The starting design was an antibody Fv, modelled against a formyl transferase domain-containing protein from Campylobacter, possibly just one domain of it.

Target sequence: MALPNKGYLDLTWDKEKISRFLRAMDCGALSGVPKARLKILGEEKEILFYEINELDLILNLSDNTILKITKE

Starting heavy (VH) and light (VL) chains: VH: EVQLVQSGAEVKKPGESLKISCKGSGYTFTNYFIGWVRQMPGKGLEWMGIIDPARSETRYSPSFQGQVTISADKSISTAYLQWSSLKASDTAMYYCARRKLTGIEFDFWGQGTLVTVSS VL: DIVMTQSPDSLAVSLGERATINCKSSQSLYLGPGIVDNLAWYQQKPGQPPKLLIYWVSDRYSGVPDRFSGSGSGTDFTLTISSLQAEDVAVYYCQQQLRSPYTFGQGTKVEIK

A model of the two together, with the target as the first chain:
Amino acid sequence: MALPNKGYLDLTWDKEKISRFLRAMDCGALSGVPKARLKILGEEKEILFYEINELDLILNLSDNTILKITKE
Amino acid sequence: EVQLVQSGAEVKKPGESLKISCKGSGYTFTNYFIGWVRQMPGKGLEWMGIIDPARSETRYSPSFQGQVTISADKSISTAYLQWSSLKASDTAMYYCARRKLTGIEFDFWGQGTLVTVSS
Amino acid sequence: DIVMTQSPDSLAVSLGERATINCKSSQSLYLGPGIVDNLAWYQQKPGQPPKLLIYWVSDRYSGVPDRFSGSGSGTDFTLTISSLQAEDVAVYYCQQQLRSPYTFGQGTKVEIK
């Protein structure tokens, strides 16, 4: 199965596209599908948890870094 | 109401072991990380580490890696901080605090546990 | 480690006057447009645990009076108390959570002049 954008979230996307990507990658623990990933400051990190809100979305990463994204 | 209740003050000697506790109530314990913060007498706050109780996954500040063990028992909504061999420099106030899985805010804090290590 | 440096170390302000506390990070907390900086502010009164005031730079926590406000970006952040009240006498800490260890500033003590 081909993963959207090879399983990588692109932080340059708008909030709607990021939200669609996160939902598409959310396949449950037993699926065998790799967790979504992103790259920050040259380091690759997994997205462990996310929260999609009306005005923002919030990501919890494998190193426990939290991102709050407020793009339109 | 949300509460984090810590175990009582401890007076110990160097070389002794110690395990202090932080019991959460009034919320779903596994929906929050528990962080531990040290405050040495007259000093500021130091982040020690954090645990995801649902996954038993722990992250430590490098300064505390190998110096303490952070653990949790989700069946009784309790997080722990423990030392295998206390030092006089471990004398401090220790706080637990909760943080959402998807937030940066430590919104509720325990009352603190004073640990005194002296001969 | 990202070092958080607060200024001043202590501050004496008359009741009803503005108190301004600065927090500077040794590395930029900015990751890009539309990504909020990972900065929070805490208040600690003597003999009490810290209390959350501000998170995500400028978001007031529930129940925090609107005289408290946060601002800044990148390396420079500010906590402002627009009209100091007697109950605001405390030590204030900034904290970053961009990169472990999630360091606090050294604290700023606010007193009544």
């Amino acid at each position: 199965m081909a993963l959207p954008n090879k399983g990588y979230l692109d932080l340059t996307w708008d909030k709607e596209k990021i939200s669609r990507f996160l939902r598409a990658m959310d396949c449950g623990a037993l699926s065998g599908v790799p967790k979504a990933r992103l790259k920050i400051l040259g380091e690759e990190k997994e997205i462990l948890f996310y929260e999609i809100n009306e005005l923002d979305l919030i990501l919890n990463l494998s190193d426990n870094t939290i991102l709050k994204i407020t793009k339109e | 109401e949300v509460q984090l209740v810590q175990s009582g003050a401890e007076v110990k000697k160097p070389g002794e072991s110690l395990k202090i506790s932080c019991k959460g109530s009034g919320y779903t314990f596994t929906n929050y990380f528990i962080g531990w913060v040290r405050q040495m007498p007259g000093k500021g706050l130091e982040w020690m580490g954090i645990i995801d109780p649902a996954r038993s996954e722990t992250r430590y500040s490098p300064s505390f890696q190998g110096q303490v063990t952070i653990s949790a028992d989700k069946s009784i909504s309790t997080a722990y901080l423990q030392w295998s061999s206390l030092k006089a420099s471990d004398t401090a106030m220790y706080y637990c605090a909760r943080r959402k899985l998807t937030g940066i805010e430590f919104d509720f804090w325990g009352q603190g546990t004073l640990v005194t290590v002296s001969s | 480690d990202i070092v958080m440096t607060q200024s001043p170390d202590s501050l004496a302000v008359s009741l009803g006057e503005r108190a301004t506390i600065n927090c500077k990070s040794s590395q930029s907390l900015y990751l890009g447009p539309g990504i909020v900086d990972n900065l929070a502010w805490y208040q600690q009164k003597p003999g009490q645990p810290p209390k959350l005031l501000i998170y995500w730079v400028s978001d007031r926590y529930s129940g925090v009076p609107d005289r408290f406000s946060g601002s800044g970006s990148g390396t420079d952040f500010t906590l402002t108390i627009s009209s100091l009240q007697a109950e605001d006498v405390a030590v204030y800490y900034c904290q970053q959570q961009l990169r472990s260890p999630y360091t606090f500033g050294q604290g700023t003590k606010v007193e009544i002049k």

With residues numbered sequentially along each chain, the antibody sat over the target strand running from Asn64 to Thr70. In CDR-L1, light Gly34 and Val36 paired backbone to backbone with target Thr70 and Lys68, while light Leu31 packed against target Ile40 and Leu67. CDR-L2 also met target Lys68, and CDR-H3 reached target Ile66 and the patch formed by Phe49, Glu51 and Ile58. The structures and effects described here are all model predictions, untested by experiment. Each mutant was compared with the reference, the best design up to that point.

Light p.Asn38Ala, in CDR-L1, left predicted binding about the same. The asparagine had hydrogen-bonded to the backbone of target Ile66, which alanine only grazed. That bond seemed dispensable, perhaps because an amide gives up bonds to water in order to make it. The starting design remained the reference.

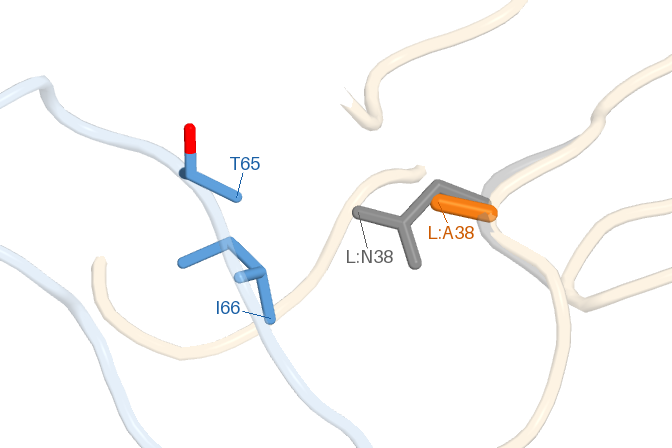
Light p.Asn38Ala beside target Thr65 and Ile66, with the old side chain gray, the new one orange and target residues blue. Here and below, any dashes link polar atoms that lie close in one sampled model; a bond that most other predictions lack is treated as absent in the text.

Heavy p.Arg55Trp in CDR-H2, combined with light p.Leu98Tyr in CDR-L3, was computed to be unfavorable. The arginine had lain against target Phe49, but tryptophan found no lasting partner. Tyrosine packed on target Leu41 and lacked the backbone hydrogen bond that leucine had made to target Thr65. Light Tyr102 also let go of Thr65, and light Ile35 of target Leu11. Either bulky ring could have been responsible, and neither was kept.

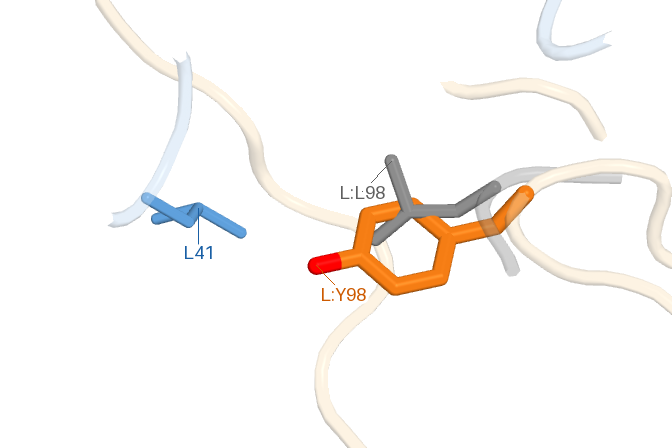
Light p.Leu98Tyr with target Leu41.

Predicted binding was weaker with heavy p.Arg99Phe, in CDR-H3. Both side chains packed on target Ile66, and heavy Arg59 even gained a hydrogen bond to the backbone of target Asp63, so the contacts did not explain the result. A rigid, nonpolar ring may be a poor substitute for a flexible side chain with a polar tip.

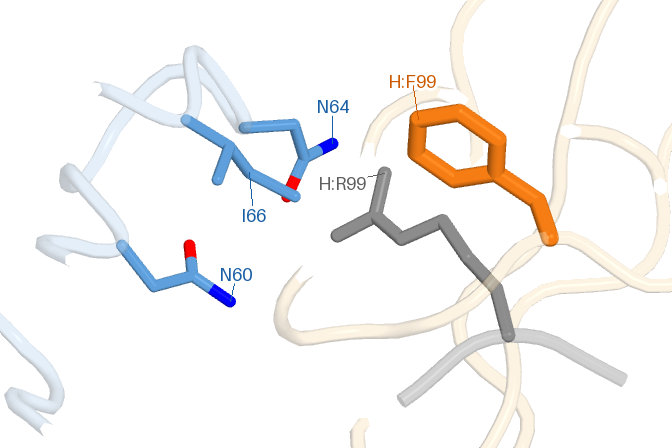
Heavy p.Arg99Phe near target Asn60, Asn64 and Ile66.

The mutant carrying heavy p.Arg99Met and, in CDR-L1, light p.Ile35Leu was inferior by the score. Methionine did not maintain the arginine's contact with target Ile66, whereas leucine rested on target Leu11 as isoleucine had. Heavy Arg59 again bonded to the backbone of target Asp63. The two mutations could not be separated, although both nonpolar replacements for heavy Arg99 had now appeared in discarded mutants.

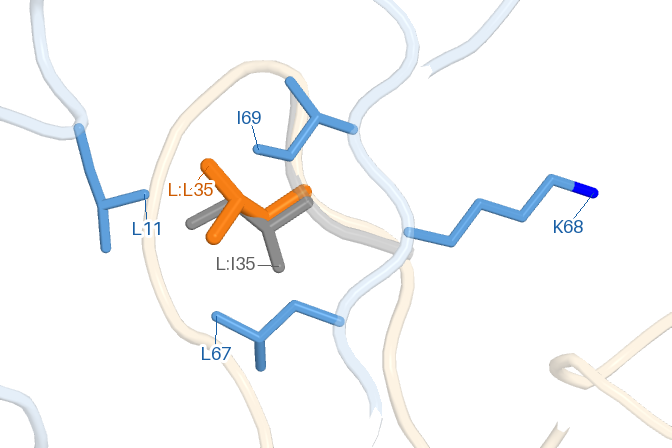
Light p.Ile35Leu with target Leu11, Leu67, Lys68 and Ile69.

Light p.Gly34Pro and p.Asn38Asp, both in CDR-L1, together gave a predicted loss. Proline preserved the backbone pairing with target Thr70 and added packing on target Ile69. Aspartate lost the bond to the backbone of target Ile66, and light Tyr102 lost its bonds to target Asp63 and Thr65. New contacts, including a salt bridge from heavy Lys100 to target Glu51, did not compensate. Since alanine had been tolerated at light position 38, the added charge or the proline's rigidity was a likelier cause than the missing asparagine bond.

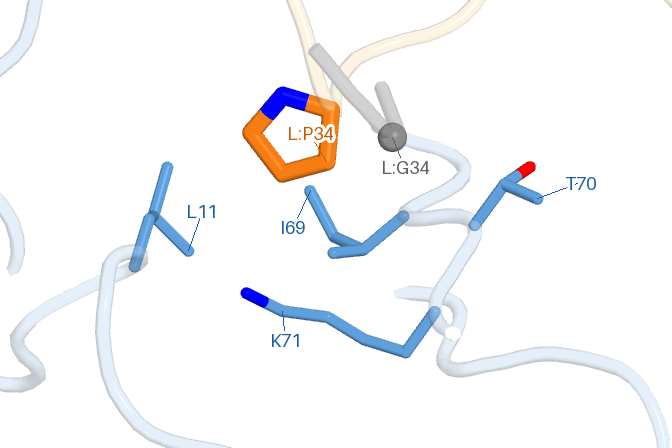
Light p.Gly34Pro beside target Leu11, Ile69, Thr70 and Lys71.

Another CDR-L1 pair, light p.Leu31Val and p.Val36Trp, was computed to be roughly neutral. The shorter valine held target Ile40 but no longer packed on Leu67. Tryptophan retained both the backbone pairing and the packing with target Lys68, and added a hydrogen bond to Thr70. Elsewhere, light Ile35 left target Leu11 and light Tyr102 lost its bond to target Thr65. Gains and losses may have cancelled, and the reference stood.

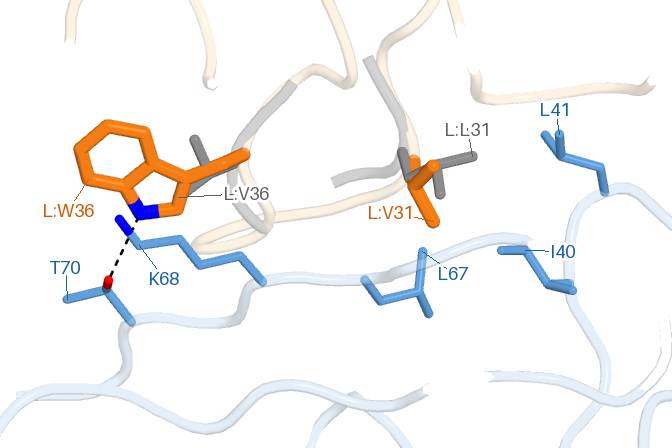
Light p.Val36Trp and p.Leu31Val among target Ile40, Leu41, Leu67, Lys68 and Thr70.

With light p.Trp56Glu and p.Asp59Gln in CDR-L2, the antibody was less likely to bind, by the model. Tryptophan had covered target Ile66, Leu67 and Lys68, while aspartate formed a salt bridge to the lysine. Glutamate took over that bridge but packed only on Lys68, and glutamine made no stable contact. Some CDR-H3 and CDR-L3 contacts also disappeared. Relocating the charge apparently could not make up for removing a broad aromatic surface from a largely hydrophobic strand.

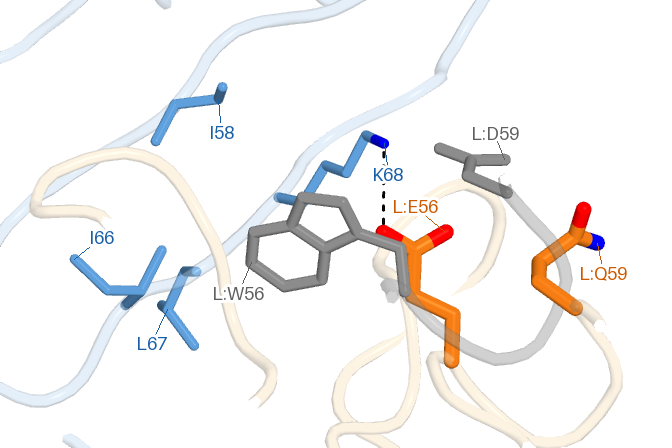
Light p.Trp56Glu and p.Asp59Gln facing target Ile58, Ile66, Leu67 and Lys68.

Heavy p.Phe33Leu in CDR-H1, with heavy p.Thr102Ser in CDR-H3, gave a predicted gain. Phenylalanine had only brushed target Asn60 and Asn64, whereas leucine settled against Asn64. Threonine had packed on target Phe49, Glu51 and Ile58, but serine made only glancing contacts. Heavy Arg99 also stopped packing on target Ile66, and light Tyr102 lost its bond to target Thr65. Smaller side chains may have let the heavy chain seat more comfortably, though neither mutation could be credited alone. Both were carried forward in the new reference.

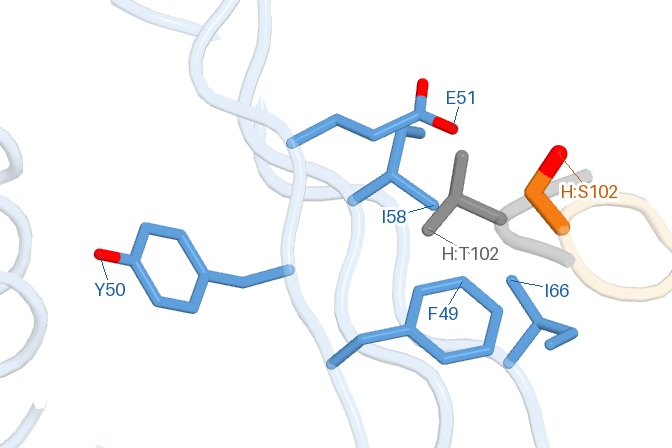
Heavy p.Thr102Ser with target Phe49, Tyr50, Glu51, Ile58 and Ile66.

Heavy p.Gly103Ile, in CDR-H3, weakened predicted binding. Glycine had scarcely reached target Ile66, and isoleucine now packed on target Ile58. Light Trp56 gained contact with target Leu67, but light Leu98 came away from target Leu41. The bulky, beta-branched side chain may have strained the loop or shifted the antibody enough to outweigh its new packing.

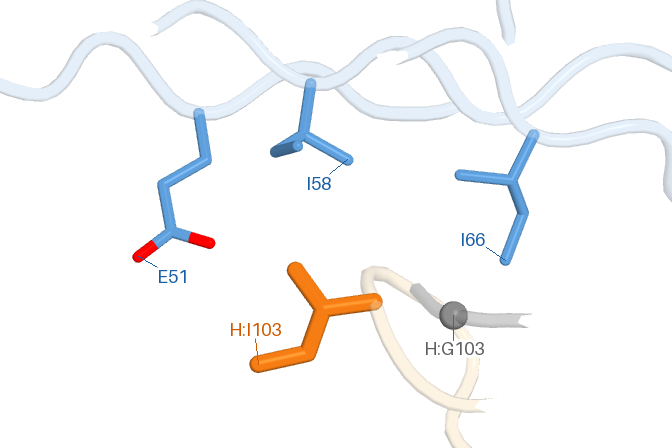
Heavy p.Gly103Ile near target Glu51, Ile58 and Ile66.

Heavy p.Ser102Thr, restoring the original residue, together with light p.Leu98Tyr, was computed to be unfavorable. Threonine regained packing on target Glu51 and Ile58 and hydrogen-bonded to the glutamate. Tyrosine, however, gave up leucine's packing on target Leu41 and its backbone bond to Thr65. Heavy Leu33 and Arg99 both lost hold of target Asn64. This tyrosine had also figured in an earlier predicted loss, which cast suspicion on it without clearing the threonine.

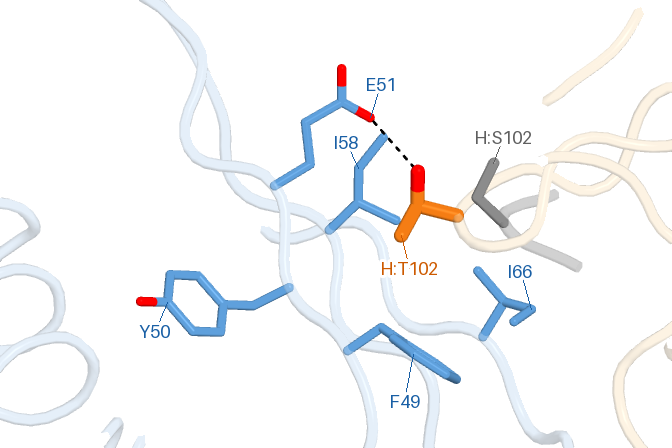
Heavy p.Ser102Thr against target Phe49, Tyr50, Glu51, Ile58 and Ile66.

Combining heavy p.Leu101Glu in CDR-H3 with light p.Gln97Arg in CDR-L3 made a mutant inferior by the score. Glutamate kept the hydrogen bond to target Asn60, which came from the antibody's backbone. Arginine, like glutamine, stayed at the fringe of target Thr65, and also grazed Ile66. The contacts offered little explanation, although neither new charge found a salt bridge across the interface to repay any loss of hydration.

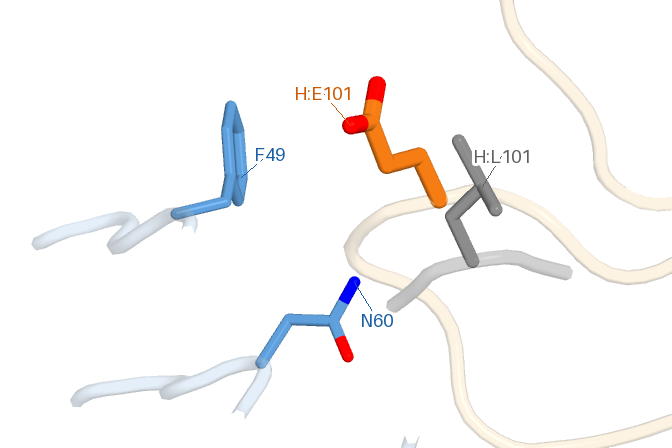
Heavy p.Leu101Glu beside target Phe49 and Asn60.

Heavy p.Gly103Asp made little difference to predicted binding and was not retained. Aspartate, like glycine, hardly met target Ile66. This CDR-H3 position therefore did not seem to require glycine, and the earlier predicted loss more probably reflected isoleucine's particular shape or bulk.

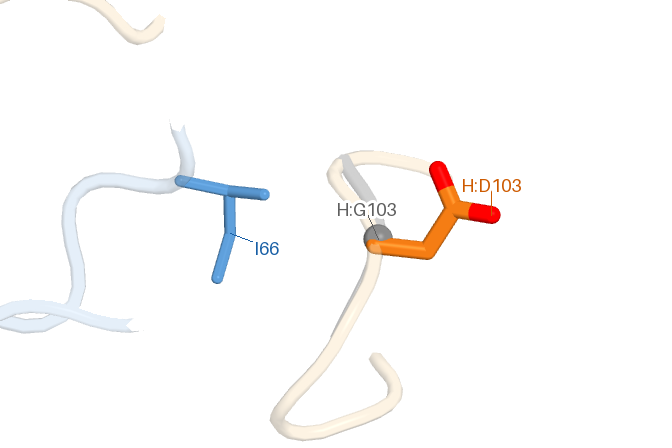
Heavy p.Gly103Asp with target Ile66.

Predicted binding was stronger with light p.Gly34Tyr, in CDR-L1. Glycine had offered only backbone hydrogen bonds to target Thr70. Tyrosine kept these and laid its ring against target Trp13, Asp14 and Glu72, all in loops. An aromatic ring with a hydroxyl suits such a mixed aromatic and polar surface, and it presumably enlarged the interface without disturbing the strand pairing, reaching a patch that proline had not engaged. This mutant became the reference.

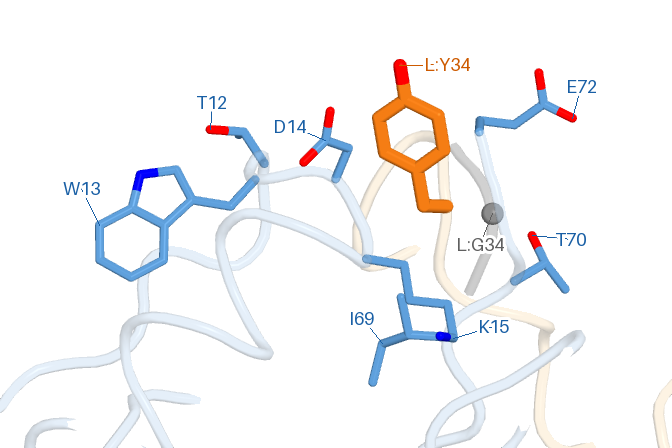
Light p.Gly34Tyr among target Thr12, Trp13, Asp14, Lys15, Ile69, Thr70 and Glu72.

Light p.Ile35Leu, this time alone, produced a predicted loss. Isoleucine had packed on target Leu11, while leucine reached Leu67 and Ile69 as well, so the contacts gave no obvious reason. Beta-branched residues favor an extended backbone, and isoleucine may have supported the strand pairing on either side of it. The leucine could thus also have contributed to the earlier result with heavy p.Arg99Met.

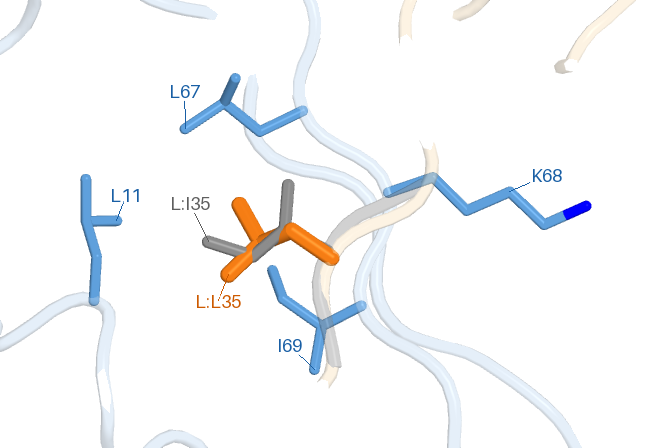
Light p.Ile35Leu facing target Leu11, Leu67, Lys68 and Ile69.

Light p.Leu98Arg and p.Tyr102Asn, both in CDR-L3, left the antibody less likely to bind, by the model. Leucine had nestled against target Ile40 and Leu41, whereas arginine only skimmed Leu41. Asparagine lost even the tyrosine's faint contact with target Asp63, Asn64 and Thr65. The heavy chain's contacts rearranged too, with its Leu33 and Arg99 releasing target Asn64. A charged side chain was plausibly a poor match for the aliphatic patch, though the asparagine may have shared the cost.

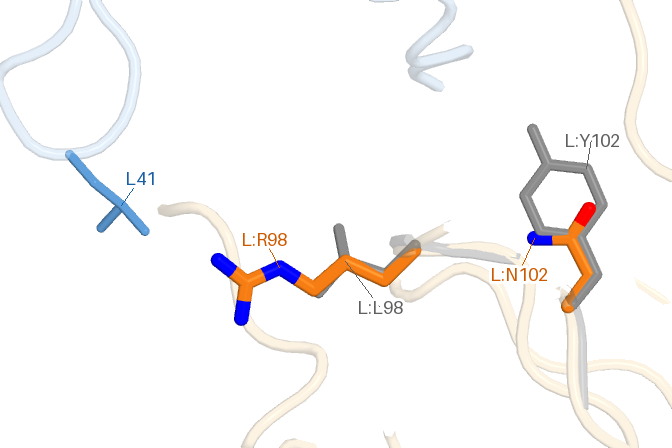
Light p.Leu98Arg and p.Tyr102Asn near target Leu41, with the previous antibody superimposed on the new pose.

Light p.Leu31Tyr, in CDR-L1, made predicted binding much weaker. Leucine had fitted among target Leu11, Ile40 and Leu67. Tyrosine kept Leu11 and Ile40 but exchanged Leu67 for Leu41, hydrogen-bonding to that residue's backbone. Meanwhile light Tyr34 lost one of its bonds to target Thr70. Given that the smaller valine had been tolerated in a double mutant, the ring was probably too large for this site and disturbed the loop.

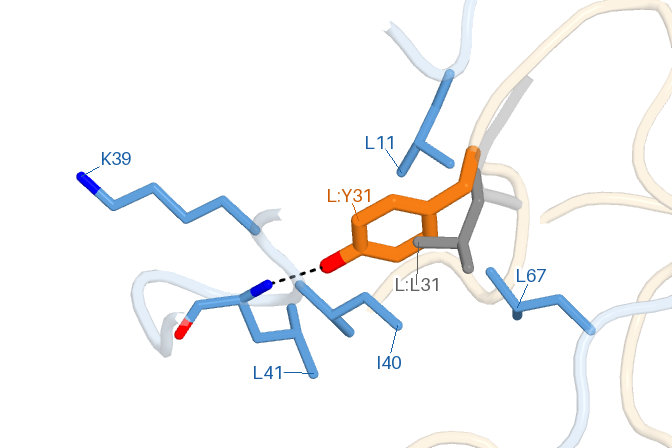
Light p.Leu31Tyr with target Leu11, Lys39, Ile40, Leu41 and Leu67.

The best design overall carried heavy p.Phe33Leu, heavy p.Thr102Ser and light p.Gly34Tyr. Its predicted binding was stronger than that of the starting design, and its interface was modelled with moderate confidence.

Final sequences: VH: EVQLVQSGAEVKKPGESLKISCKGSGYTFTNYLIGWVRQMPGKGLEWMGIIDPARSETRYSPSFQGQVTISADKSISTAYLQWSSLKASDTAMYYCARRKLSGIEFDFWGQGTLVTVSS VL: DIVMTQSPDSLAVSLGERATINCKSSQSLYLGPYIVDNLAWYQQKPGQPPKLLIYWVSDRYSGVPDRFSGSGSGTDFTLTISSLQAEDVAVYYCQQQLRSPYTFGQGTKVEIK

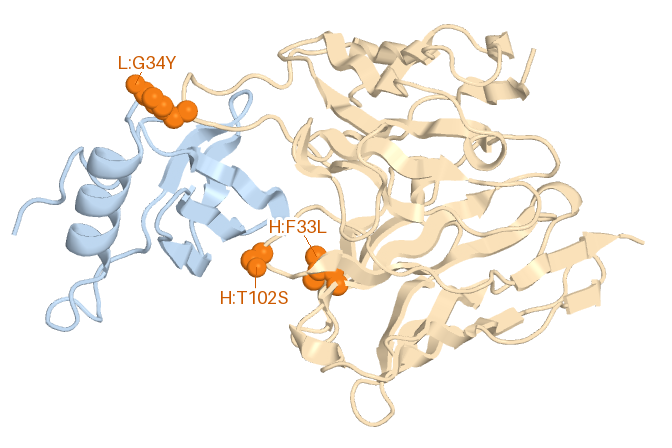
The whole final complex, with the target pale blue, the antibody pale orange and side chains that differ from the start as orange spheres.

For this target, the predictions favored backbone pairing between CDR-L1 and target Lys68 and Thr70, supported by well-fitted side chains. These were a compact aliphatic residue at light 31 for target Leu11, Ile40 and Leu67, isoleucine at light 35, and tyrosine at light 34 for the target's Trp13 patch. Light Trp56 and Asp59 together supplied aromatic cover and a countercharge around target Ile66 and Lys68, while light Leu98 matched target Ile40 and Leu41. In the heavy chain, the model preferred Leu33 and Ser102 as a pair, with Arg99 retained to hydrogen-bond to the backbone of target Asn64.

The predictions argued most strongly against tyrosine at light 31, and also against leucine at light 35, phenylalanine at heavy 99 and isoleucine at heavy 103. On less direct evidence, they disfavored tyrosine or arginine at light 98 and new charges without partners. Extra contacts alone were a poor guide, and the clearest single predicted gain came from covering new surface while preserving the backbone pairing.